User: The target is phage baseplate assembly protein V from Pseudomonadota.

Target sequence: MSAAPFFGKYRGTVVNNIDPLQIGRIQAMVPDVAGLIPSSWAMPCVPVAGINMGVFTVPPIGAGVWMEFERGDPDYPIWVGGYWGSAAETPLLAHAVPPGL

Starting minibinder sequence: SSYDPDDPEIIVKLLPLQNGSVTVMILFKKSRKPGAVQLPQTDPDDIRLVLDREKNTLDVYFVHDGQPWVAIIDLEKLENQ

Structure prediction before any mutation:
Amino acid sequence: MSAAPFFGKYRGTVVNNIDPLQIGRIQAMVPDVAGLIPSSWAMPCVPVAGINMGVFTVPPIGAGVWMEFERGDPDYPIWVGGYWGSAAETPLLAHAVPPGL
Amino acid sequence: SSYDPDDPEIIVKLLPLQNGSVTVMILFKKSRKPGAVQLPQTDPDDIRLVLDREKNTLDVYFVHDGQPWVAIIDLEKLENQ
């Protein structure tokens, strides 16, 4: 019996960011898909990529990521962006106040 | 006291990474929220997990560069991230 497809975005937490292929893959916990079991290596969805060109960033362990699955197949995860769980996790400069008059 | 794998509130697993670091993976059973904390390079066999129910922390004892360390994980903050 095949598993039901997993369409849309799922919240994940990064547990492994040491990709042996060095192409920005991560493994995540996605509780609504497989509980504590780490995902397969998730391909990055970046704003742009080409030969020697693009955006290369790797989220740290514990970071929130949005996960999708190619054609709903849980064996083919993609991490498609990040999220913060609270204001305390956001960059300090995002909340900087310009100097007063 | 030592973390009991049958704990009613959390599941904890250790994931050794290729670079020698270790991810402490935590799943909160009721909320189903995940959490993860990175330890520096350490032997997983040296790691001891102590659940402090009064402080609501998971205290992770480990050895790094020949020295003892403790990582104190605030479980309330981790669950609410």

Expert: All structures here are computed, and the effects on binding are estimates from those models that no experiment has tested.

User: The first trial is N19->D in the binder. What happens?

Expert: Predicted binding is essentially unchanged. This loop residue rests against target I18 as either asparagine or aspartate. The two are similar in shape, which may be what matters for this contact. The starting design stays.

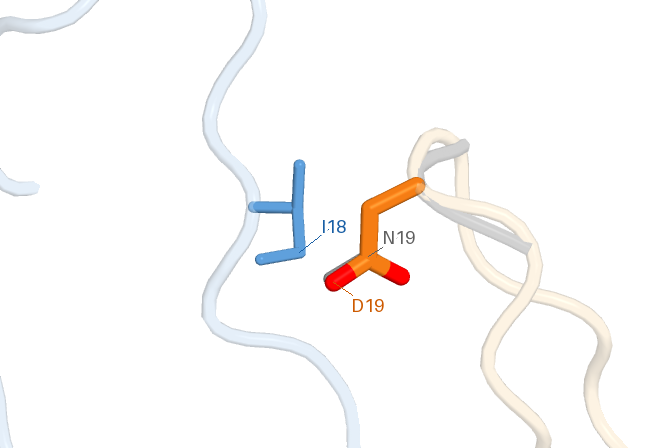
N19->D beside target I18, with the old side chain in gray, the new one in orange and the target in blue. Each close-up shows one of several predicted models, with close polar atoms joined by dashes; the text follows the consensus of the predictions, so the two can differ.

User: What about L49->V?

Expert: It is predicted to impair binding severely. Position 49, in the binder's fourth strand, has no consistent contact with the target before or after, so the contacts do not explain this. Perhaps the shorter valine supports the binder's own fold less well.

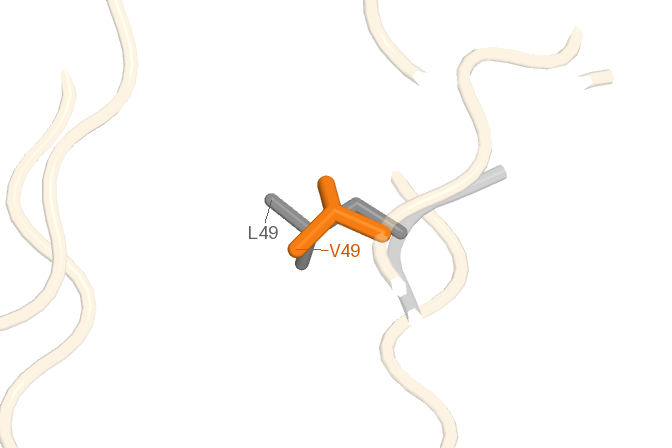
L49->V, with no target residue near enough to be drawn.

User: How does I11->M/L17->M/Q81->T fare?

Expert: This combination is predicted to impair binding greatly. Originally, binder I11 lies against target L36, binder L17 against target N16 and I18, and binder Q81 against target E89. The variant cannot be placed reliably on the target, and this trial cannot tell which substitution is responsible.

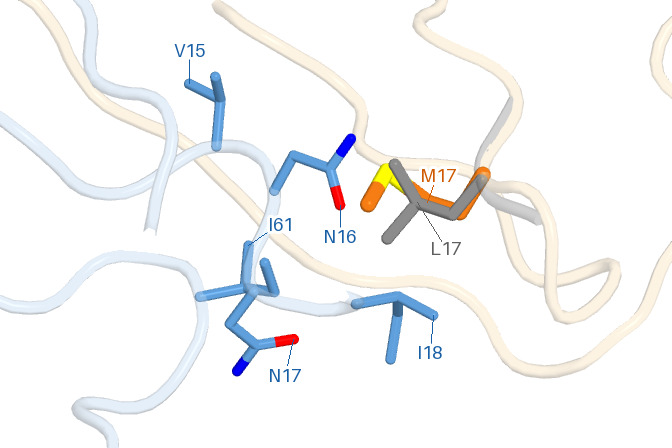
L17->M, overlaid on the earlier pose, near target V15, N16, I18 and I61.

User: And T23->H/G35->F/A36->V?

Expert: Again the prediction is strongly impaired binding, with no dependable placement. Binder T23, in the second strand, normally hydrogen-bonds to the backbone of target V15 and contacts V15 and I61. Binder G35 and A36, in the third strand, only graze the surface around target T13 and M29. All three replacements are bulkier, so crowding is plausible, though their effects cannot be separated.

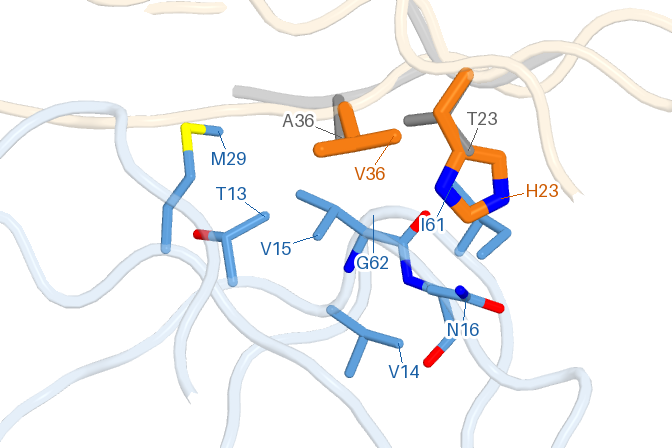
A36->V and T23->H, overlaid on the earlier pose, near target T13, V15, M29 and I61.

User: What does L15->A/M25->V/L27->Q do?

Expert: It is expected to impair binding sharply, and the binder's position becomes uncertain. The original side chains cover a hydrophobic patch on the target: L15 meets V15, M25 meets V15, M29, L36 and P38, and L27 meets P31 and L36. Shortening two and making the other polar probably leaves that patch poorly covered.

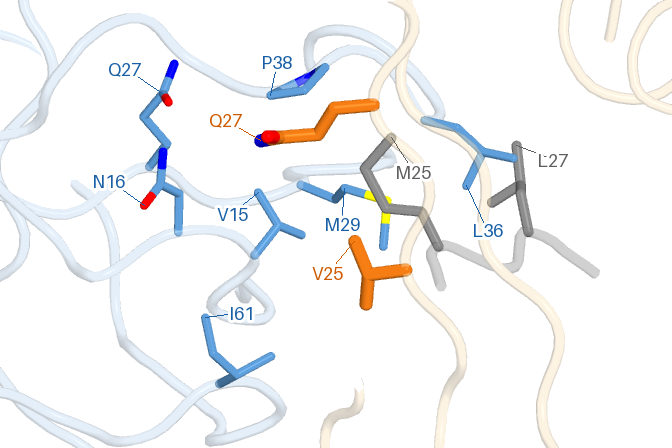
M25->V and L27->Q near target V15, M29, L36 and P38.

User: What if L17->M is made alone?

Expert: Even alone, it is predicted to impair binding severely. Leucine in the binder's first strand sits against target N16 and I18, while the methionine variant has no trustworthy placement. Both residues are hydrophobic, so leucine's branched shape seems to matter. This substitution could be enough to account for the third trial's result.

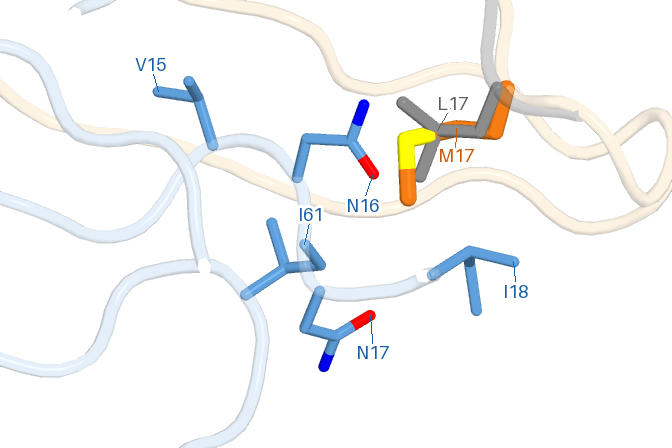
L17->M near target V15, N16, I18 and I61.

User: How about Q81->M?

Expert: The models predict much impaired binding. Glutamine at the binder's C-terminus lies against target E89, whereas methionine only brushes G85 and E89. A polar amide may be a better neighbor for glutamate, although the change in contact is modest for so large an effect.

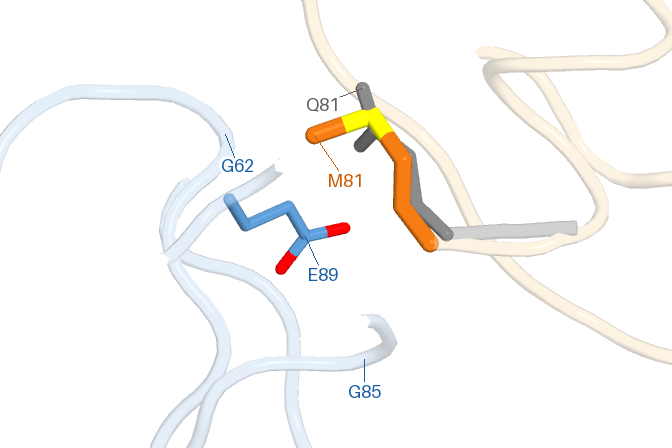
Q81->M near target G62, G85 and E89.

User: What comes of R32->N?

Expert: It is predicted to improve binding. Arginine in the binder's third strand hydrogen-bonds to the backbone of target P31, and asparagine bonds to target D32 instead. Although arginine might seem the natural partner for an aspartate, the shorter amide appears better placed to meet it. R32->N is carried forward in the best design so far.

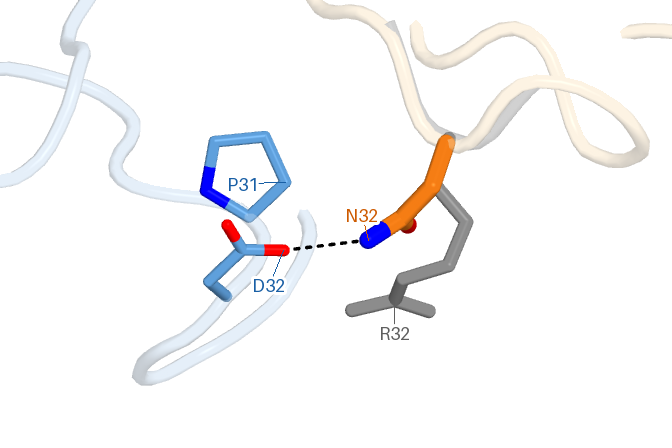
R32->N beside target P31 and D32.

User: With N32 in place, what does N19->D do?

Expert: This time it is predicted to impair binding heavily. Aspartate no longer keeps asparagine's contact with target I18, and binder Q81 also loses target E89, suggesting a wider shift. Why the backgrounds differ is unclear, but a substitution that is neutral in one design need not be neutral in another. N19 stays.

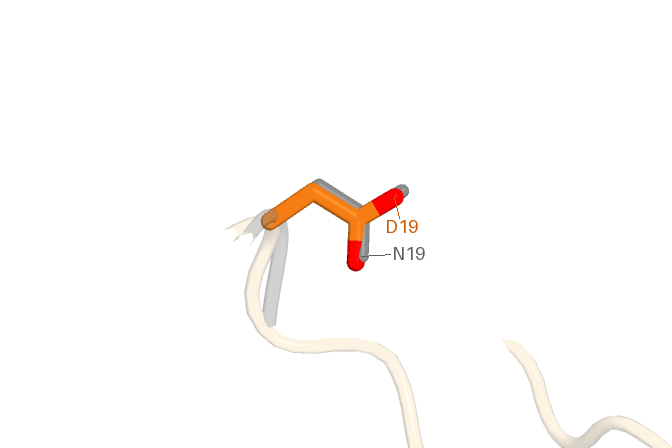
N19->D, with the earlier binder overlaid on the new pose and no target residue near enough to be drawn.

User: And K13->G?

Expert: Predicted binding improves. Lysine in the binder's first strand leans on target L36, which glycine only skims, and binder I11 loses its contact with L36 too. Reduced contact does not readily explain a gain, though removing a long, charged side chain from beside a hydrophobic residue may help. G13 joins N32 in the best design so far.

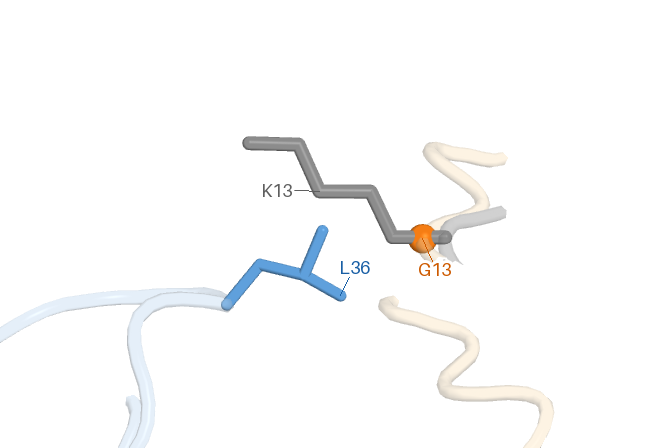
K13->G beside target L36.

User: What is the effect of A36->W?

Expert: It is predicted to impair binding markedly. Binder A36 lightly touches target T13, V14, V15, I61 and G62. Tryptophan presses more firmly against T13, I61 and G62, and binder I11 regains target L36. The likely problem is that this spot has too little room for a large ring, so the added contact comes at the expense of overall fit.

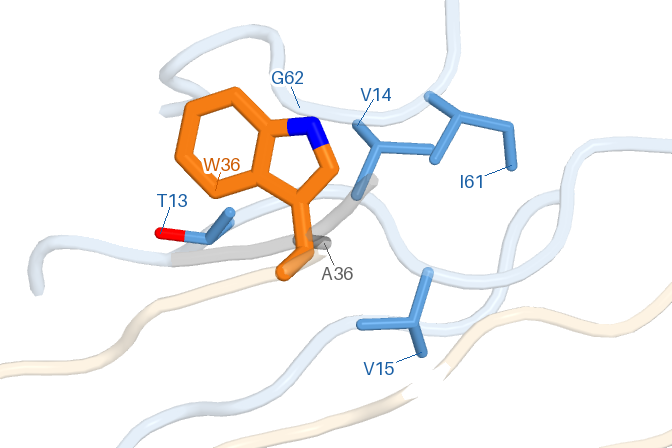
A36->W among target T13, V14, V15, I61 and G62.

User: How does L17->I/N19->R/P34->Q turn out?

Expert: Together they are expected to impair binding greatly. Binder I17 keeps target N16 but loses I18, and binder R19 makes no lasting contact. Binder Q34 retains proline's contacts with target T13, M29 and P31, reaches G12, and hydrogen-bonds to T13 and the R11 backbone. Binder Q18 also picks up target I18, including a bond to its backbone. These gains may fail to offset the losses at 17 and 19, but no single substitution can be blamed.

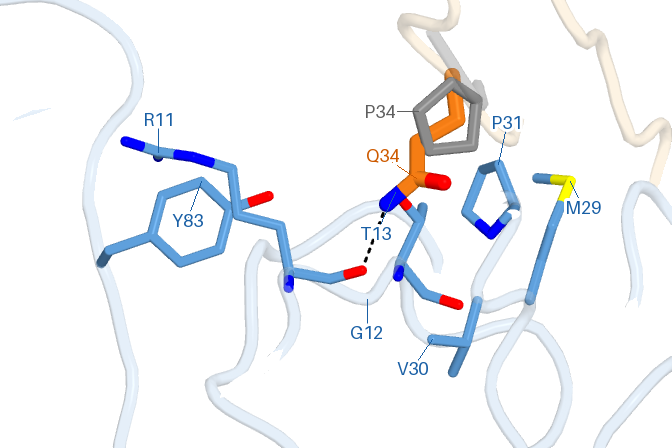
P34->Q near target R11, G12, T13, M29 and P31.

User: What about P8->D/P34->G/V37->H?

Expert: This set is predicted to improve binding. Binder P34 rests on target T13, M29 and P31, whereas G34 hydrogen-bonds to T13 through its backbone. Glycine has the backbone NH that proline lacks, and its small size may allow a closer approach. Binder position 8 stays clear of the target, and 37 only grazes target I61 either way. G34 is thus a plausible contributor, but the gain belongs to the set, and all three enter the best design so far.

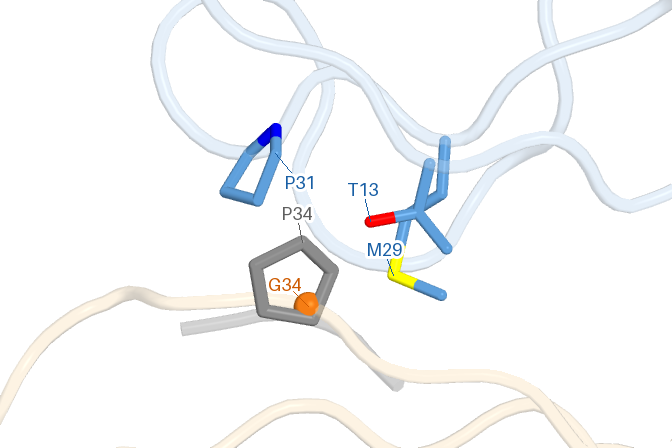
P34->G beside target T13, M29 and P31.

User: What happens with V12->Y/T23->W/M25->F?

Expert: Binding is predicted to be badly impaired, and no reliable complex emerges. Before the change, binder V12 skims target L36, T23 bonds to the target's V15 backbone, and M25 lies across target V15, M29 and P38. The aromatic rings may be too bulky for this surface, and threonine's hydroxyl is lost as well. Their separate effects are unknown.

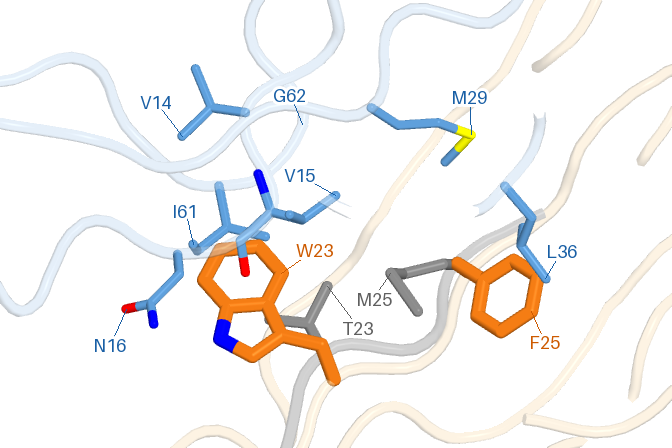
M25->F and T23->W, overlaid on the earlier pose, near target V15, M29, L36 and I61.

User: And A36->I?

Expert: It is predicted to impair binding. Isoleucine turns alanine's light touch into firmer contact with target T13, I61 and G62. Meanwhile, binder G34 loses its hydrogen bond to T13, binder T23 leaves I61, and binder Q81 leaves target E89. The larger side chain seems to act as a wedge between the proteins.

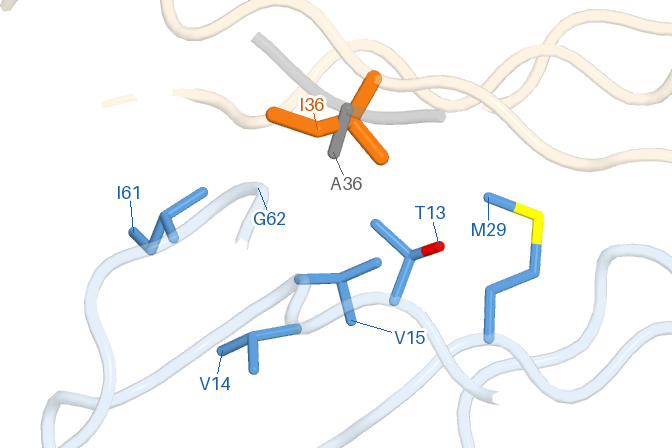
A36->I among target T13, V15, M29, I61 and G62.

User: What does L17->G do?

Expert: The expected result is severely impaired binding. Glycine gives up leucine's contacts with target N16 and I18, while binder N19 loses I18 and binder T23 loses target I61. Taken with the methionine result, this suggests that leucine's particular shape steadies this part of the interface.

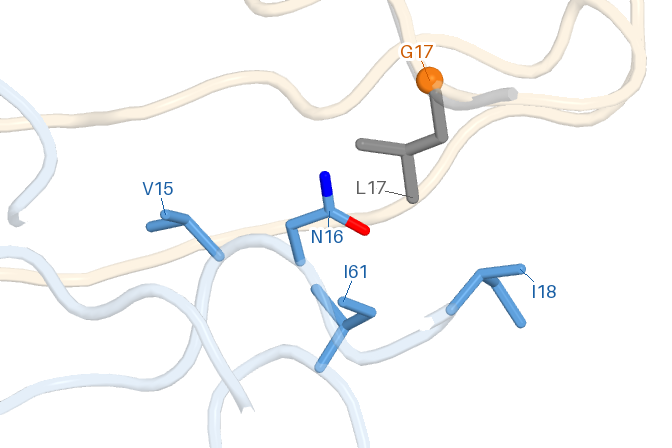
L17->G near target V15, N16, I18 and I61.

User: How does A36->L fare?

Expert: Leucine is predicted to impair binding strongly. It bears on target T13, V15 and M29, a different reach from isoleucine's, yet the same contacts disappear: binder T23 with target I61, G34 with T13, and Q81 with E89. Alanine's faint contacts apparently reflect a close fit with little space left to fill.

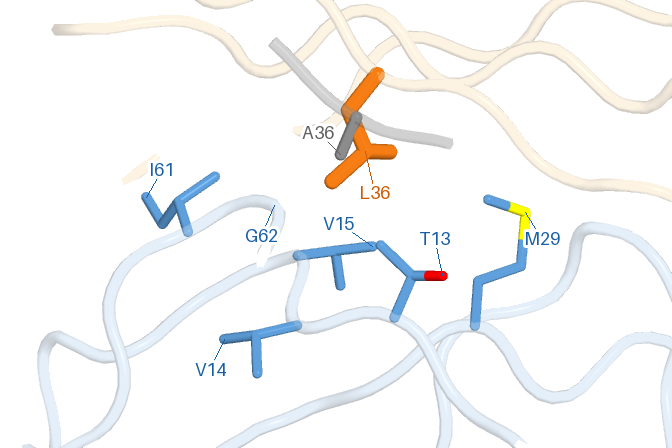
A36->L among target T13, V15, M29, I61 and G62.

User: What about G34->D?

Expert: It is predicted to impair binding drastically. Glycine's backbone bonds to target T13, but with aspartate the binder cannot be positioned with any certainty. A negative charge may be unwelcome beside target M29 and P31 and near the acidic D32. Size alone is a weaker explanation, since proline and glutamine both make contacts here.

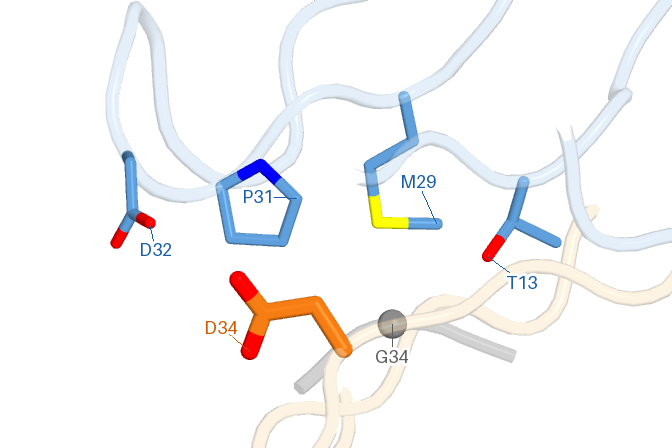
G34->D, overlaid on the earlier pose, near target T13, M29, P31 and D32.

User: And G13->M/T23->F/A36->L?

Expert: The predictions show greatly impaired binding and no dependable placement. The set restores bulk beside target L36, removes the threonine that bonds to the target's V15 backbone, and enlarges the alanine facing target T13 and I61. A36->L is already damaging alone in the models, so this says little about the other two.

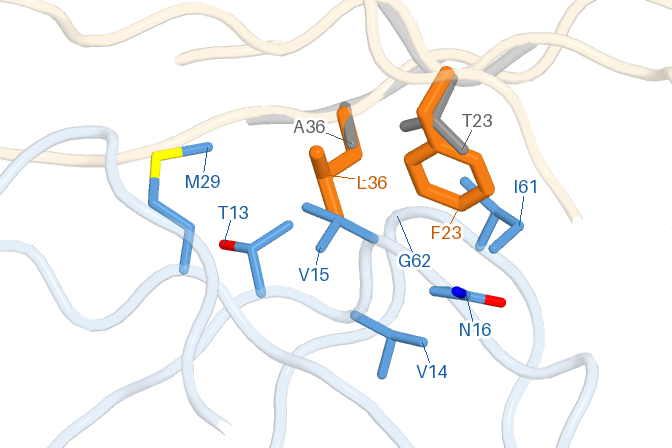
A36->L and T23->F, overlaid on the earlier pose, near target T13, V15, M29 and I61.

User: Which design is best overall, and what does this target want from a binder?

Expert: The best carries P8->D/K13->G/R32->N/P34->G/V37->H. It is predicted to bind far better than the starting design, and its interface is modeled with confidence.

Final sequence: SSYDPDDDEIIVGLLPLQNGSVTVMILFKKSNKGGAHQLPQTDPDDIRLVLDREKNTLDVYFVHDGQPWVAIIDLEKLENQ

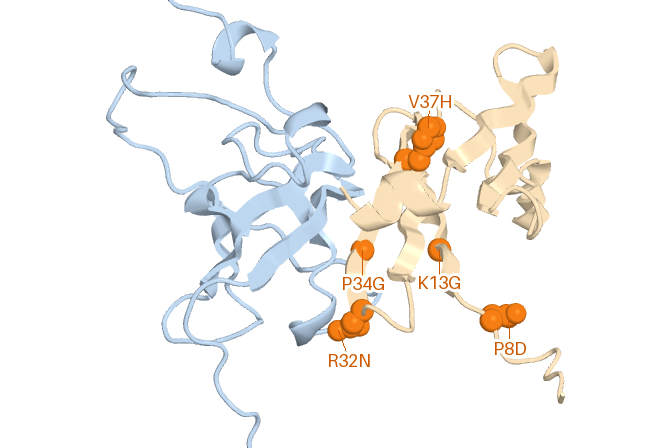
The final complex, with the target in pale blue, the binder in pale orange and the side chains that differ from the start as orange spheres.

The predictions favor medium-sized hydrophobic side chains at binder L15, M25 and L27, covering target V15, M29, P31, L36 and P38, though these positions are only varied in combinations. Beside target N16 and I18, they favor leucine at 17 over methionine or glycine, with asparagine at 19.

Polar residues complete the modeled interface. Binder T23 bonds to the target's V15 backbone, N32 bonds to target D32, and Q81 lies against target E89. Binder Q38, never varied, contacts target I61. Small residues are favored where the surfaces come close: glycine at 13 beside target L36, alanine at 36, and glycine at 34, whose backbone bonds to target T13 and whose benefit is seen only alongside D8 and H37.

The predictions argue against enlarging A36, putting aspartate at 34 or, in the presence of N32, at 19, and replacing Q81 with methionine. Every combination with a ring at 23 also fares poorly, and L49 is best kept although it makes no steady contact with the target. Overall, the models favor a close fit with well-placed hydrogen bonds over added bulk.